# Fitting an antibody Fv to a DUF4325 protein

The binder covers a patch of loops and helices on a DUF4325 domain-containing protein from Lachnospiraceae, where nonpolar side chains lie alongside charged ones. Every structure and outcome here reflects a computer model's picture of the interface, and none comes from an experiment.

Target sequence: MVNIEIRIDVPDNVSIVAGPGPGRDAYKRNKHVIDIDCMNIISFPAHVNRIIGSFFTGFFEELRKNMTPGEIKEHFAFEESMQCYESAMQAFNKYIADNE

Starting antibody Fv: VH: EVQLVESGGGLVQPGGSLRLSCAASEFTIDEYYMSWVRQAPGKGLEWVSVISTNGGTFYADSVKGRFTISRDNSKNTLYLQMNSLRAEDTGVYYCARDHWNLLDYWGQGTLVTVSS VL: DIQMTQSPSSLSASVGDRVTITCQASQDEDFLVNWYQQKPGKAPKLLIFDGDTLHTGVPSRFSASGSGTDFTFTISSLQPEDIATYYCHQVLDDTGTFGQGTRLEIK

The predicted pose of the binder on its target:
């Protein structure tokens, strides 16, 4: 499986990423690169400290029309070297569990 | 300096209509979420509606089907079309810039009064 | 639907007092709250965002914390200019619900 890099653009003064609105905007900006036949590796900038699961509610909203939470889990992962990796994994795992 | 200036408020009969405007300066309104928030006399803040950067719209249940949020990017102006107005819609209506869940700039508000 | 319940609805305190306002969410949805100040006759102003971060120019006597369903806002030493109504604001969904507000006055 080919890895696709998805870099989320976050304003410099935002250290906590939350909300379905920002999530949908991030998806819209990246949807042309996302490939559901590949592993999509999401990263956030170094100034981001925390990810809240509501961001993923928005980010995956469109994809959830045709993908199960399990299928999303199979095709999306996170850049392990990013500062907020543990927060992103915790928020993503909670998002998946809440939607199964 | 970011500025938001509301206009279009006034006195209207129940069942009537008004269109509120919010002129923005020093930023481009389609780069931010834009919200309407209202405040009945002597009461707290009530979120009314938001338009996202991609043009998606959301409404409080109390106004769904009666109010329509929109924008004209060429005029850098946000609108709220209010139809089938009720006495409980009376209040000061603020527009606010929504920067990633922060309502960081607010207009001065425009008063809407719905009474017989 | 996430409801935000503030308490108390009003509060009188003396200059120098520690003031605490609480906001309770109807559900634990892994979210944060922002805090707004509205002085009489004025539009609201952002004080605290992302749960505990002071907005630019906000004095250090203001602070906030909380998790789960319980969030607190504190003024460590009340000043006369702090007379206002304070609102919590949840940012979990597109609609964003405000608390009912807490009106703060000086004795």
């Amino acid at each position: 499986m080919v890895n696709i890099e998805i870099r989320i653009d976050v304003p410099d003064n935002v250290s906590i990423v939350a909300g379905p609105g920002p999530g949908r905007d991030a998806y819209k900006r990246n949807k042309h690169v996302i490939d559901i036949d590949c592993m999509n590796i999401i990263s956030f900038p170094a100034h981001v400290n925390r990810i809240i699961g509501s961001f993923f509610t928005g980010f995956f909203e469109e994809l959830r029309k045709n993908m199960t939470p399990g299928e999303i889990k199979e095709h999306f992962a996170f850049e392990e070297s990013m500062q907020c990796y543990e927060s992103a994994m915790q928020a993503f795992n909670k998002y998946i569990a809440d939607n199964e | 300096e970011v500025q938001l200036v509301e206009s279009g408020g006034g006195l209207v009969q129940p069942g009537g209509s008004l269109r509120l405007s919010c002129a923005a300066s020093e930023f481009t309104i389609d780069e931010y979420y834009m919200s309407w928030v209202r405040q009945a006399p002597g009461k707290g803040l009530e979120w009314v509606s938001v338009i996202s950067t991609n043009g998606g719209t959301f409404y409080a249940d109390s106004v769904k089907g009666r109010f329509t949020i929109s924008r004209d990017n060429s005029k850098n102006t946000l609108y709220l079309q209010m139809n089938s107005l009720r006495a409980e819609d009376t209040g000061v209506y603020y527009c606010a810039r929504d920067h990633w869940n922060l309502l960081d700039y607010w207009g001065q508000g425009t008063l809407v009064t719905v009474s017989s | 639907d996430i409801q935000m319940t503030q308490s108390p609805s009003s509060l009188s305190a003396s200059v120098g007092d520690r003031v605490t306002i609480t906001c309770q969410a109807s559900q634990d949805e892994d979210f944060l709250v922002n805090w707004y100040q509205q002085k009489p006759g004025k539009a609201p102003k952002l004080l605290i965002f992302d749960g505990d971060t002071l907005h630019t120019g906000v004095p250090s006597r203001f602070s906030a914390s909380g998790s789960g369903t319980d969030f607190t806002f504190t003024i460590s030493s009340l000043q006369p200019e702090d007379i206002a109504t304070y609102y919590c604001h949840q940012v979990l969904d597109d609609t964003g619900t405000f608390g009912q507000g807490t009106r703060l006055e000086i004795k």

The patch includes a largely nonpolar loop from Asp9 to Gly19, a helix carrying Arg24, Asp25 and Lys28, and another loop with Arg50 and Ile52. Binder residues are marked VH (heavy chain) or VL (light chain), and unmarked residues belong to the target. Numbering runs sequentially along each chain. Each mutant is made from, and compared with, the best design so far, called the parent sequence.

## 1. VL aspartate 94 to alanine

VL Asp94 forms a salt bridge with Arg24. What happens when alanine takes its place?

Prediction: Predicted affinity decreases, and the parent sequence stays. The mutant has no reliable modelled position on the target. Alanine cannot pair with arginine, so the salt bridge probably helps anchor the binder.

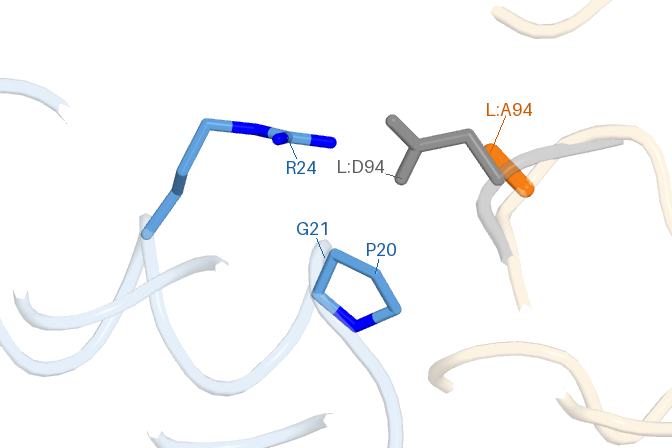
VL aspartate 94 to alanine is overlaid on the parent pose near Pro20, Gly21 and Arg24, with the old side chain gray, the new one orange and target residues blue. Each close-up shows one of several predicted models, with close polar atoms joined by dashes; the text goes by what most predictions agree on, which may be fewer bonds.

## 2. VL aspartate 30 to tyrosine

VL Asp30 makes a salt bridge with Arg50 and rests against Ile52 and Lys94. How does tyrosine fare?

Prediction: The mutation brings a predicted loss and is dropped. Its binding geometry is uncertain, but a neutral ring likely cannot replace the charge facing Arg50.

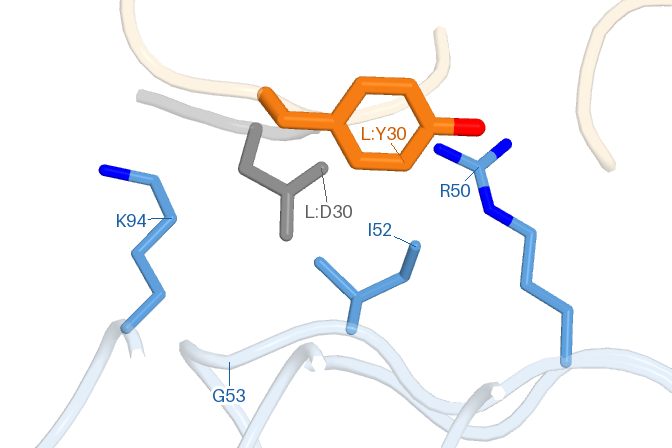
VL aspartate 30 to tyrosine is overlaid on the parent pose beside Arg50, Ile52 and Lys94.

## 3. VH tyrosine 33 to lysine, threonine 53 to arginine and tryptophan 100 to isoleucine; VL aspartate 94 to tryptophan

VH Tyr33 touches Gly21 and Asp25, VH Thr53 hydrogen-bonds to Asp25, and VL Asp94 pairs with Arg24. VH Trp100 nestles among Val10, Pro11, Val14, Val17, Pro22 and Phe55. What follows from replacing them together?

Prediction: Predicted affinity falls, no dependable pose emerges, and nothing is kept. Losing the Arg24 pairing could be enough, and isoleucine may underfill the tryptophan's site, but the effects cannot be separated.

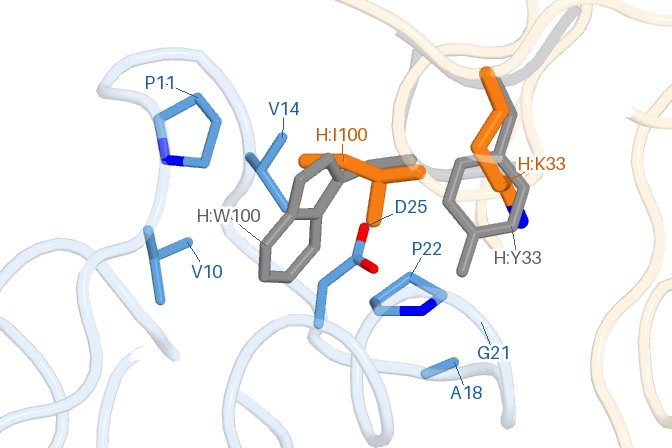
VH tryptophan 100 to isoleucine and tyrosine 33 to lysine are overlaid on the parent pose near Val10, Pro11, Val14, Gly21 and Asp25.

## 4. VL leucine 92 to tyrosine

VL Leu92, in CDR-L3, only grazes Pro20 and Ser54. What does an aromatic ring do here?

Prediction: Predicted affinity increases, and the mutation is kept. VL Tyr92 lies against Ser54 and hydrogen-bonds to it through its own backbone, while VL Asp94 gains contact with Pro20. The ring may seat the loop more snugly.

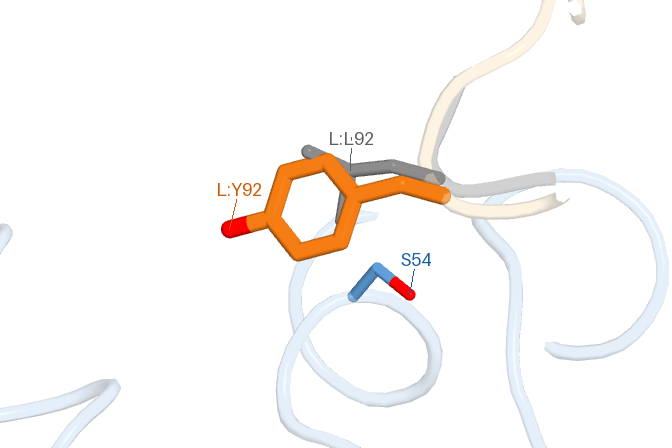
VL leucine 92 to tyrosine appears beside Ser54.

## 5. VL phenylalanine 31 to isoleucine and glycine 51 to isoleucine

VL Phe31 brushes Arg50 and Ile52, and VL Gly51 has no lasting target contact. How does isoleucine at both sites compare?

Prediction: A predicted gain makes this the parent sequence. The new contacts are light, VL Ile31 with Ile52 and VL Ile51 with Ile16 and Arg50. Packing also appears between VH Asn101 and Pro22, VL Asp30 and Ile52, and VL Leu32 and Ala18, so the pair may help indirectly.

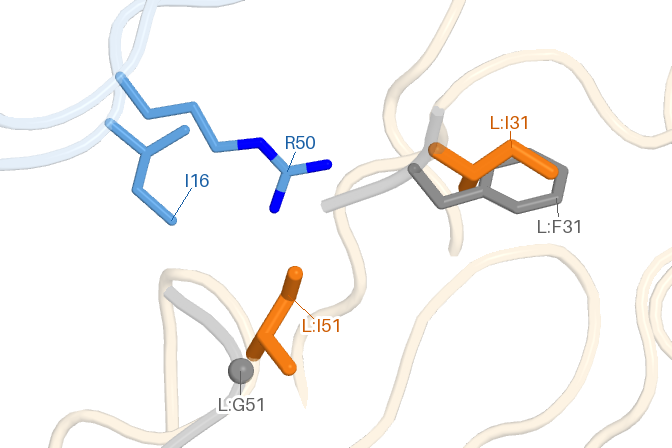
VL phenylalanine 31 to isoleucine and glycine 51 to isoleucine are shown with Ile16 and Arg50.

## 6. VH threonine 53 to lysine and histidine 99 to tryptophan; VL aspartate 30 to phenylalanine and phenylalanine 49 to lysine

VH Thr53 hydrogen-bonds to Asp25, VH His99 skims Pro11, VL Asp30 pairs with Arg50, and framework residue VL Phe49 leans on Asn13. What is the combined effect?

Prediction: Predicted affinity decreases sharply, so all are discarded. VH Trp99 meets Pro11 and Asn13, and VH Lys53 pairs with Asp25 but approaches the positive Arg29. That repulsion and the missing Arg50 salt bridge are plausible causes.

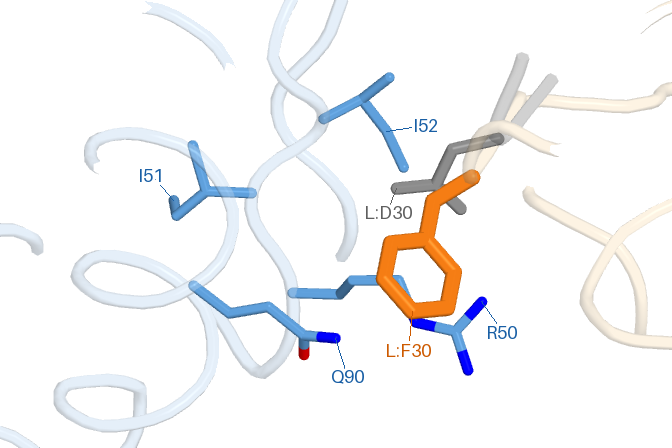
VL aspartate 30 to phenylalanine is shown with Arg50, Ile51, Ile52 and Gln90.

## 7. VH tyrosine 33 to tryptophan and threonine 53 to glycine

VH Tyr33 hydrogen-bonds to the Gly21 backbone, and VH Thr53 to Asp25. What if one grows and the other shrinks?

Prediction: The pair is set aside after a predicted loss. VH Trp33 covers Gly21, Pro22 and Asp25, but the original hydrogen bonds vanish, as does that between VH Asn101 and Ala18. New bonds from VH Asn54 to Asp25 and VH His99 to Asn13 apparently fail to compensate.

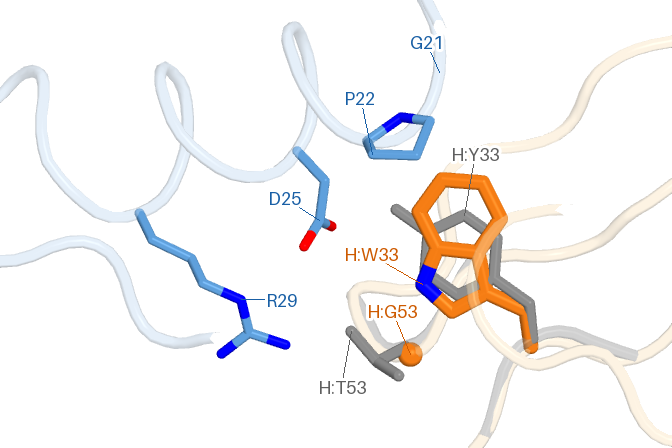
VH tyrosine 33 to tryptophan and threonine 53 to glycine appear near Gly21, Pro22, Asp25 and Arg29, with the parent overlaid on the mutant pose.

## 8. VH asparagine 54 to glutamate

VH Asn54, in CDR-H2, just reaches Lys28. What does a negative charge change?

Prediction: Predicted affinity rises, and glutamate is carried forward. It forms a salt bridge with Arg29 and touches Asp25, while VH Tyr33 gains a hydrogen bond to Asp25. A closer fit to this helix seems to outweigh contacts lost at Ala18.

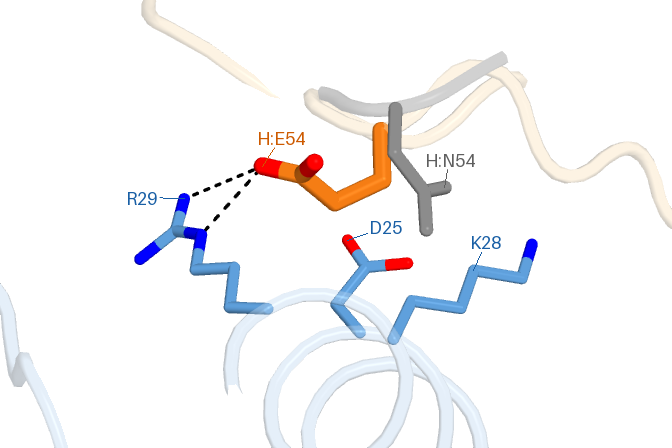
VH asparagine 54 to glutamate appears near Asp25, Lys28 and Arg29, with the parent overlaid on the mutant pose.

## 9. VH threonine 53 to arginine

VH Thr53 hydrogen-bonds to Asp25. How does arginine do opposite this acid?

Prediction: The predicted loss is large, and threonine stays. Arginine does form a salt bridge with Asp25, but VH Tyr33 loses its hold on Asp25 and Pro22, and VH Glu54 sits near the like charge of Asp25. The long side chain probably disrupts its neighbours.

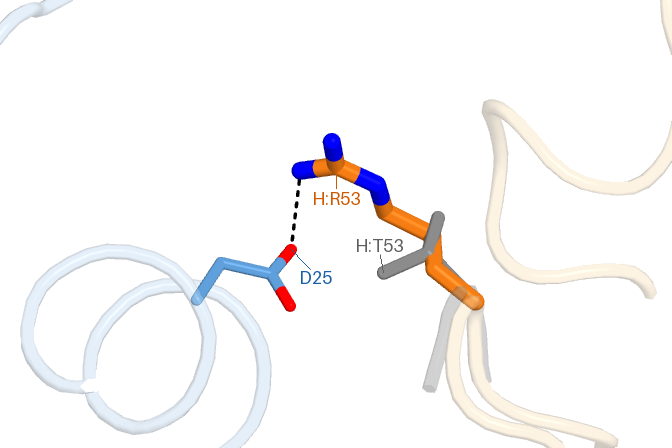
VH threonine 53 to arginine appears beside Asp25, with the parent overlaid on the mutant pose.

## 10. VL aspartate 93 to serine

VL Asp93 makes only glancing contact with Pro20. What comes of serine here?

Prediction: Predicted affinity drops steeply, and the mutation is rejected. Serine touches Pro20 just as lightly, so local contacts do not explain the result. Elsewhere, VH Glu54 loses Arg29 and VH Ser52 loses Asp25, suggesting a shifted pose.

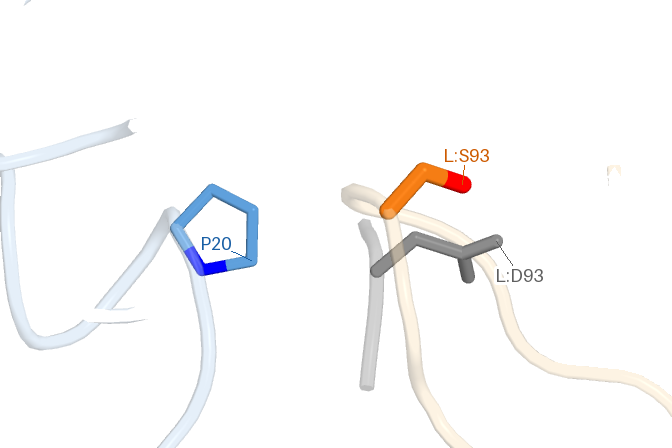
VL aspartate 93 to serine is shown with Pro20.

## 11. VL aspartate 30 to arginine

VL Asp30 pairs with Arg50 and lies against Ile52. What does reversing its charge do?

Prediction: A large predicted loss leaves the parent sequence in place. VL Arg30 sits close to Arg50, likely turning attraction into repulsion. Together with the aromatic replacements, this points to a need for negative charge here.

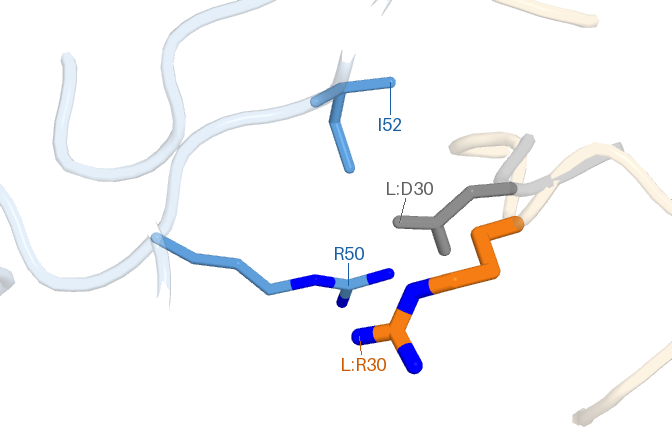
VL aspartate 30 to arginine is shown with Arg50 and Ile52.

## 12. VH glycine 56 to leucine, histidine 99 to tyrosine and leucine 102 to methionine; VL threonine 95 to isoleucine

VH Gly56 grazes Lys28, and VH His99 contacts Pro11, Asn13 and Val14. Neither VH Leu102 nor VL Thr95 consistently meets the target. How does this mutant compare?

Prediction: Predicted affinity increases, and all four mutations join the parent sequence. VH Leu56 rests on Arg24, VH Tyr99 retains only Pro11, VH Met102 brushes Val14, and VL Ile95 makes no steady contact. VH Tyr33 gains a hydrogen bond to Arg24, and VH Glu54 a salt bridge with Lys28. A better grip on the helix may be responsible, though no single mutation can be credited.

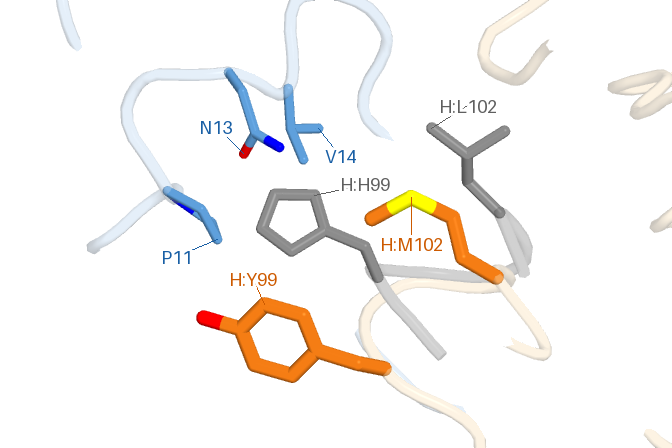
VH histidine 99 to tyrosine and leucine 102 to methionine are shown with Pro11, Asn13 and Val14.

## 13. VH tyrosine 33 to phenylalanine; VL phenylalanine 49 to tryptophan

VH Tyr33 hydrogen-bonds to Arg24 and the Gly21 backbone, while VL Phe49 leans on Asn13. What happens with different rings?

Prediction: There is a predicted loss, and neither is retained. VH Phe33 contacts Gly21, Pro22 and Asp25 but lacks the hydrogen-bonding hydroxyl. VL Trp49 hardly reaches Asn13, and the Lys28 salt bridge disappears. Either mutation could be responsible.

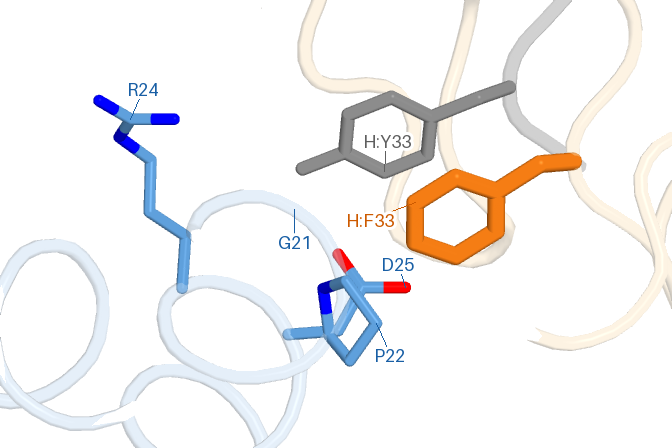
VH tyrosine 33 to phenylalanine is shown with Gly21, Pro22, Arg24 and Asp25.

## 14. VH tyrosine 99 to glutamate; VL leucine 32 to valine, aspartate 50 to tryptophan and aspartate 94 to serine

VH Tyr99 touches Pro11, and VL Leu32 meets Ile16, Ala18 and Ile52. VL Asp50 hydrogen-bonds to the backbone of Ser15 and Ile16, and VL Asp94 pairs with Arg24. Where do these mutations lead?

Prediction: Predicted affinity decreases greatly, and the mutant is discarded. It cannot be placed with confidence, perhaps because it gives up loop packing, hydrogen bonds and the Arg24 salt bridge at once.

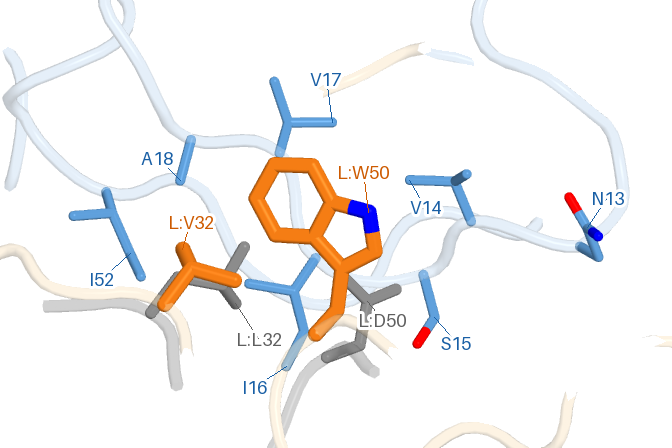
VL aspartate 50 to tryptophan and leucine 32 to valine are shown with Ser15, Ile16, Ala18 and Ile52.

## 15. VH glutamate 54 to asparagine

VH Glu54 now forms a salt bridge with Lys28. What does restoring asparagine do?

Prediction: Predicted affinity is essentially unchanged, and glutamate stays. Asparagine touches Lys28 and hydrogen-bonds to it, apparently an adequate substitute. Glutamate's earlier advantage may depend on the surrounding sequence.

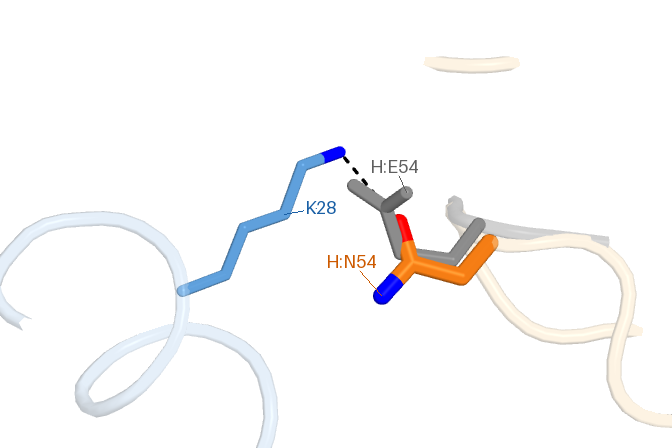
VH glutamate 54 to asparagine is shown beside Lys28.

## 16. VH threonine 53 to valine, leucine 56 to tyrosine and asparagine 101 to lysine; VL aspartate 94 to methionine

VH Thr53 hydrogen-bonds to Asp25, and VH Asn101 to the Ala18 backbone. VH Leu56 and VL Asp94 both engage Arg24. How does the interface respond?

Prediction: The predicted loss is severe, with no trustworthy pose, and nothing is carried forward. Valine and methionine cannot reproduce the polar links to Asp25 and Arg24, which probably contributes.

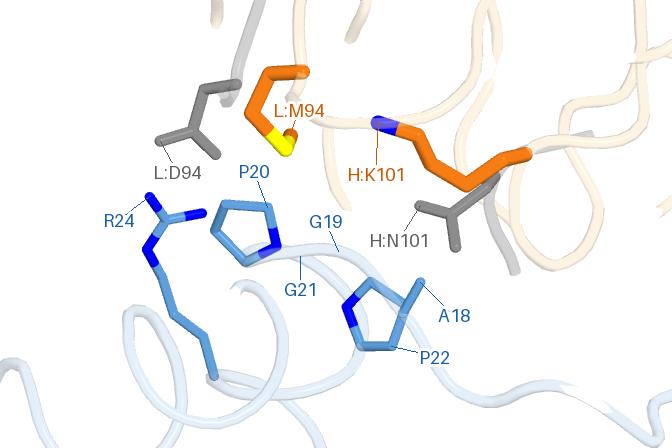
VL aspartate 94 to methionine and VH asparagine 101 to lysine are shown with Ala18, Pro20, Pro22 and Arg24.

## 17. VL tyrosine 92 to phenylalanine

In the current parent sequence, VL Tyr92 only skims Pro20 and Ser54. What does removing its hydroxyl do?

Prediction: Predicted affinity holds about level, and tyrosine remains. Phenylalanine makes the same faint contacts, suggesting that the earlier advantage over leucine comes from the ring.

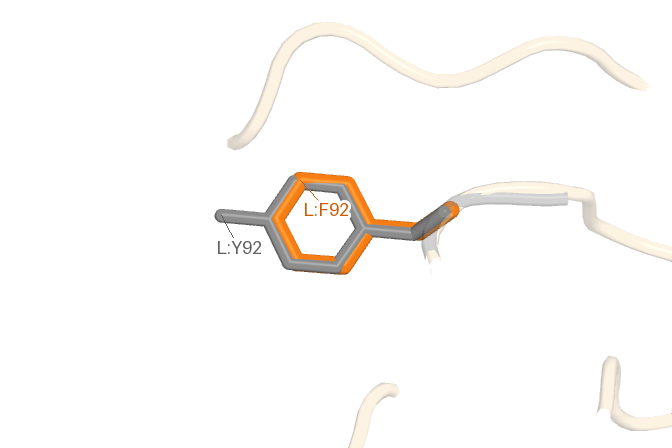
VL tyrosine 92 to phenylalanine is shown with no target residue near enough to draw.

## 18. VH tyrosine 33 to aspartate; VL aspartate 93 to tyrosine

VH Tyr33 engages Gly21, Arg24 and Asp25, while VL Asp93 grazes Pro20. What if they trade side chains?

Prediction: There is no clear predicted change, so the parent sequence stands. VH Asp33 scarcely meets Gly21, and VL Tyr93 only brushes Pro20. VH Glu54 moves from Lys28 to Arg24, and VL Tyr92 settles against Ser54. These contacts do not readily explain why losing VH Tyr33 is tolerated.

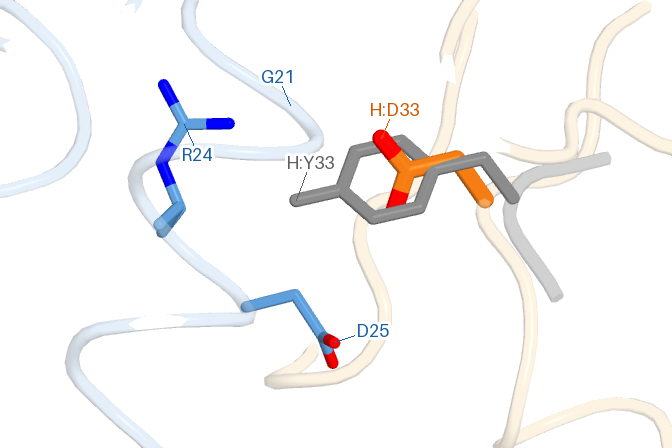
VH tyrosine 33 to aspartate is shown with Gly21, Arg24 and Asp25.

## The resulting design

Mutant 12 is the best overall, with a confidently modelled interface and a large predicted gain over the start. It carries VH Glu54, Leu56, Tyr99 and Met102 on the heavy chain, and VL Ile31, Ile51, Tyr92 and Ile95 on the light chain.

Final sequence: VH: EVQLVESGGGLVQPGGSLRLSCAASEFTIDEYYMSWVRQAPGKGLEWVSVISTEGLTFYADSVKGRFTISRDNSKNTLYLQMNSLRAEDTGVYYCARDYWNMLDYWGQGTLVTVSS VL: DIQMTQSPSSLSASVGDRVTITCQASQDEDILVNWYQQKPGKAPKLLIFDIDTLHTGVPSRFSASGSGTDFTFTISSLQPEDIATYYCHQVYDDIGTFGQGTRLEIK

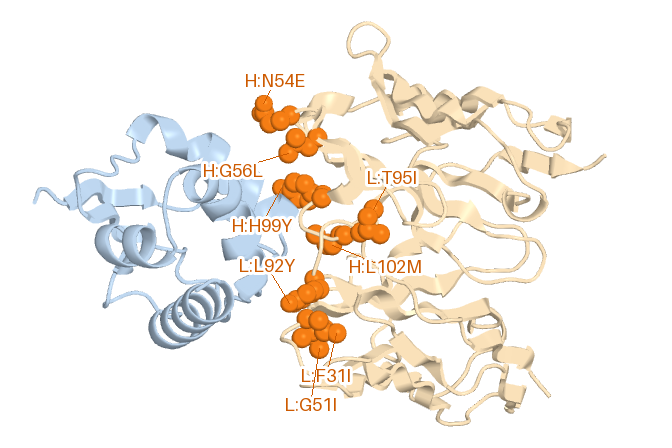
The whole complex shows the target in pale blue and the binder in pale orange, with side chains that differ from the start as orange spheres.

## What this target wants from a binder

The predictions most clearly favor acidic side chains opposite the target's arginines: VL Asp30 at Arg50 and VL Asp94 at Arg24. They also favor the small, polar VH Thr53 beside Asp25 and an aromatic ring at VL position 92. At VH position 54, glutamate or asparagine suits Lys28 in the final design.

Along the nonpolar loop, the favored design packs with VH Trp100 and VL Leu32, and hydrogen-bonds to the backbone through VH Asn101 and VL Asp50, although no mutant isolates these residues. VH Tyr33 is well connected to the helix, yet replaceable in at least one combination.

The predictions argue against removing either arginine's acidic partner, placing positive charge near Arg50, or putting a long basic side chain at VH position 53, even when it forms a salt bridge. They also disfavor serine at VL position 93, despite how little that position touches the target.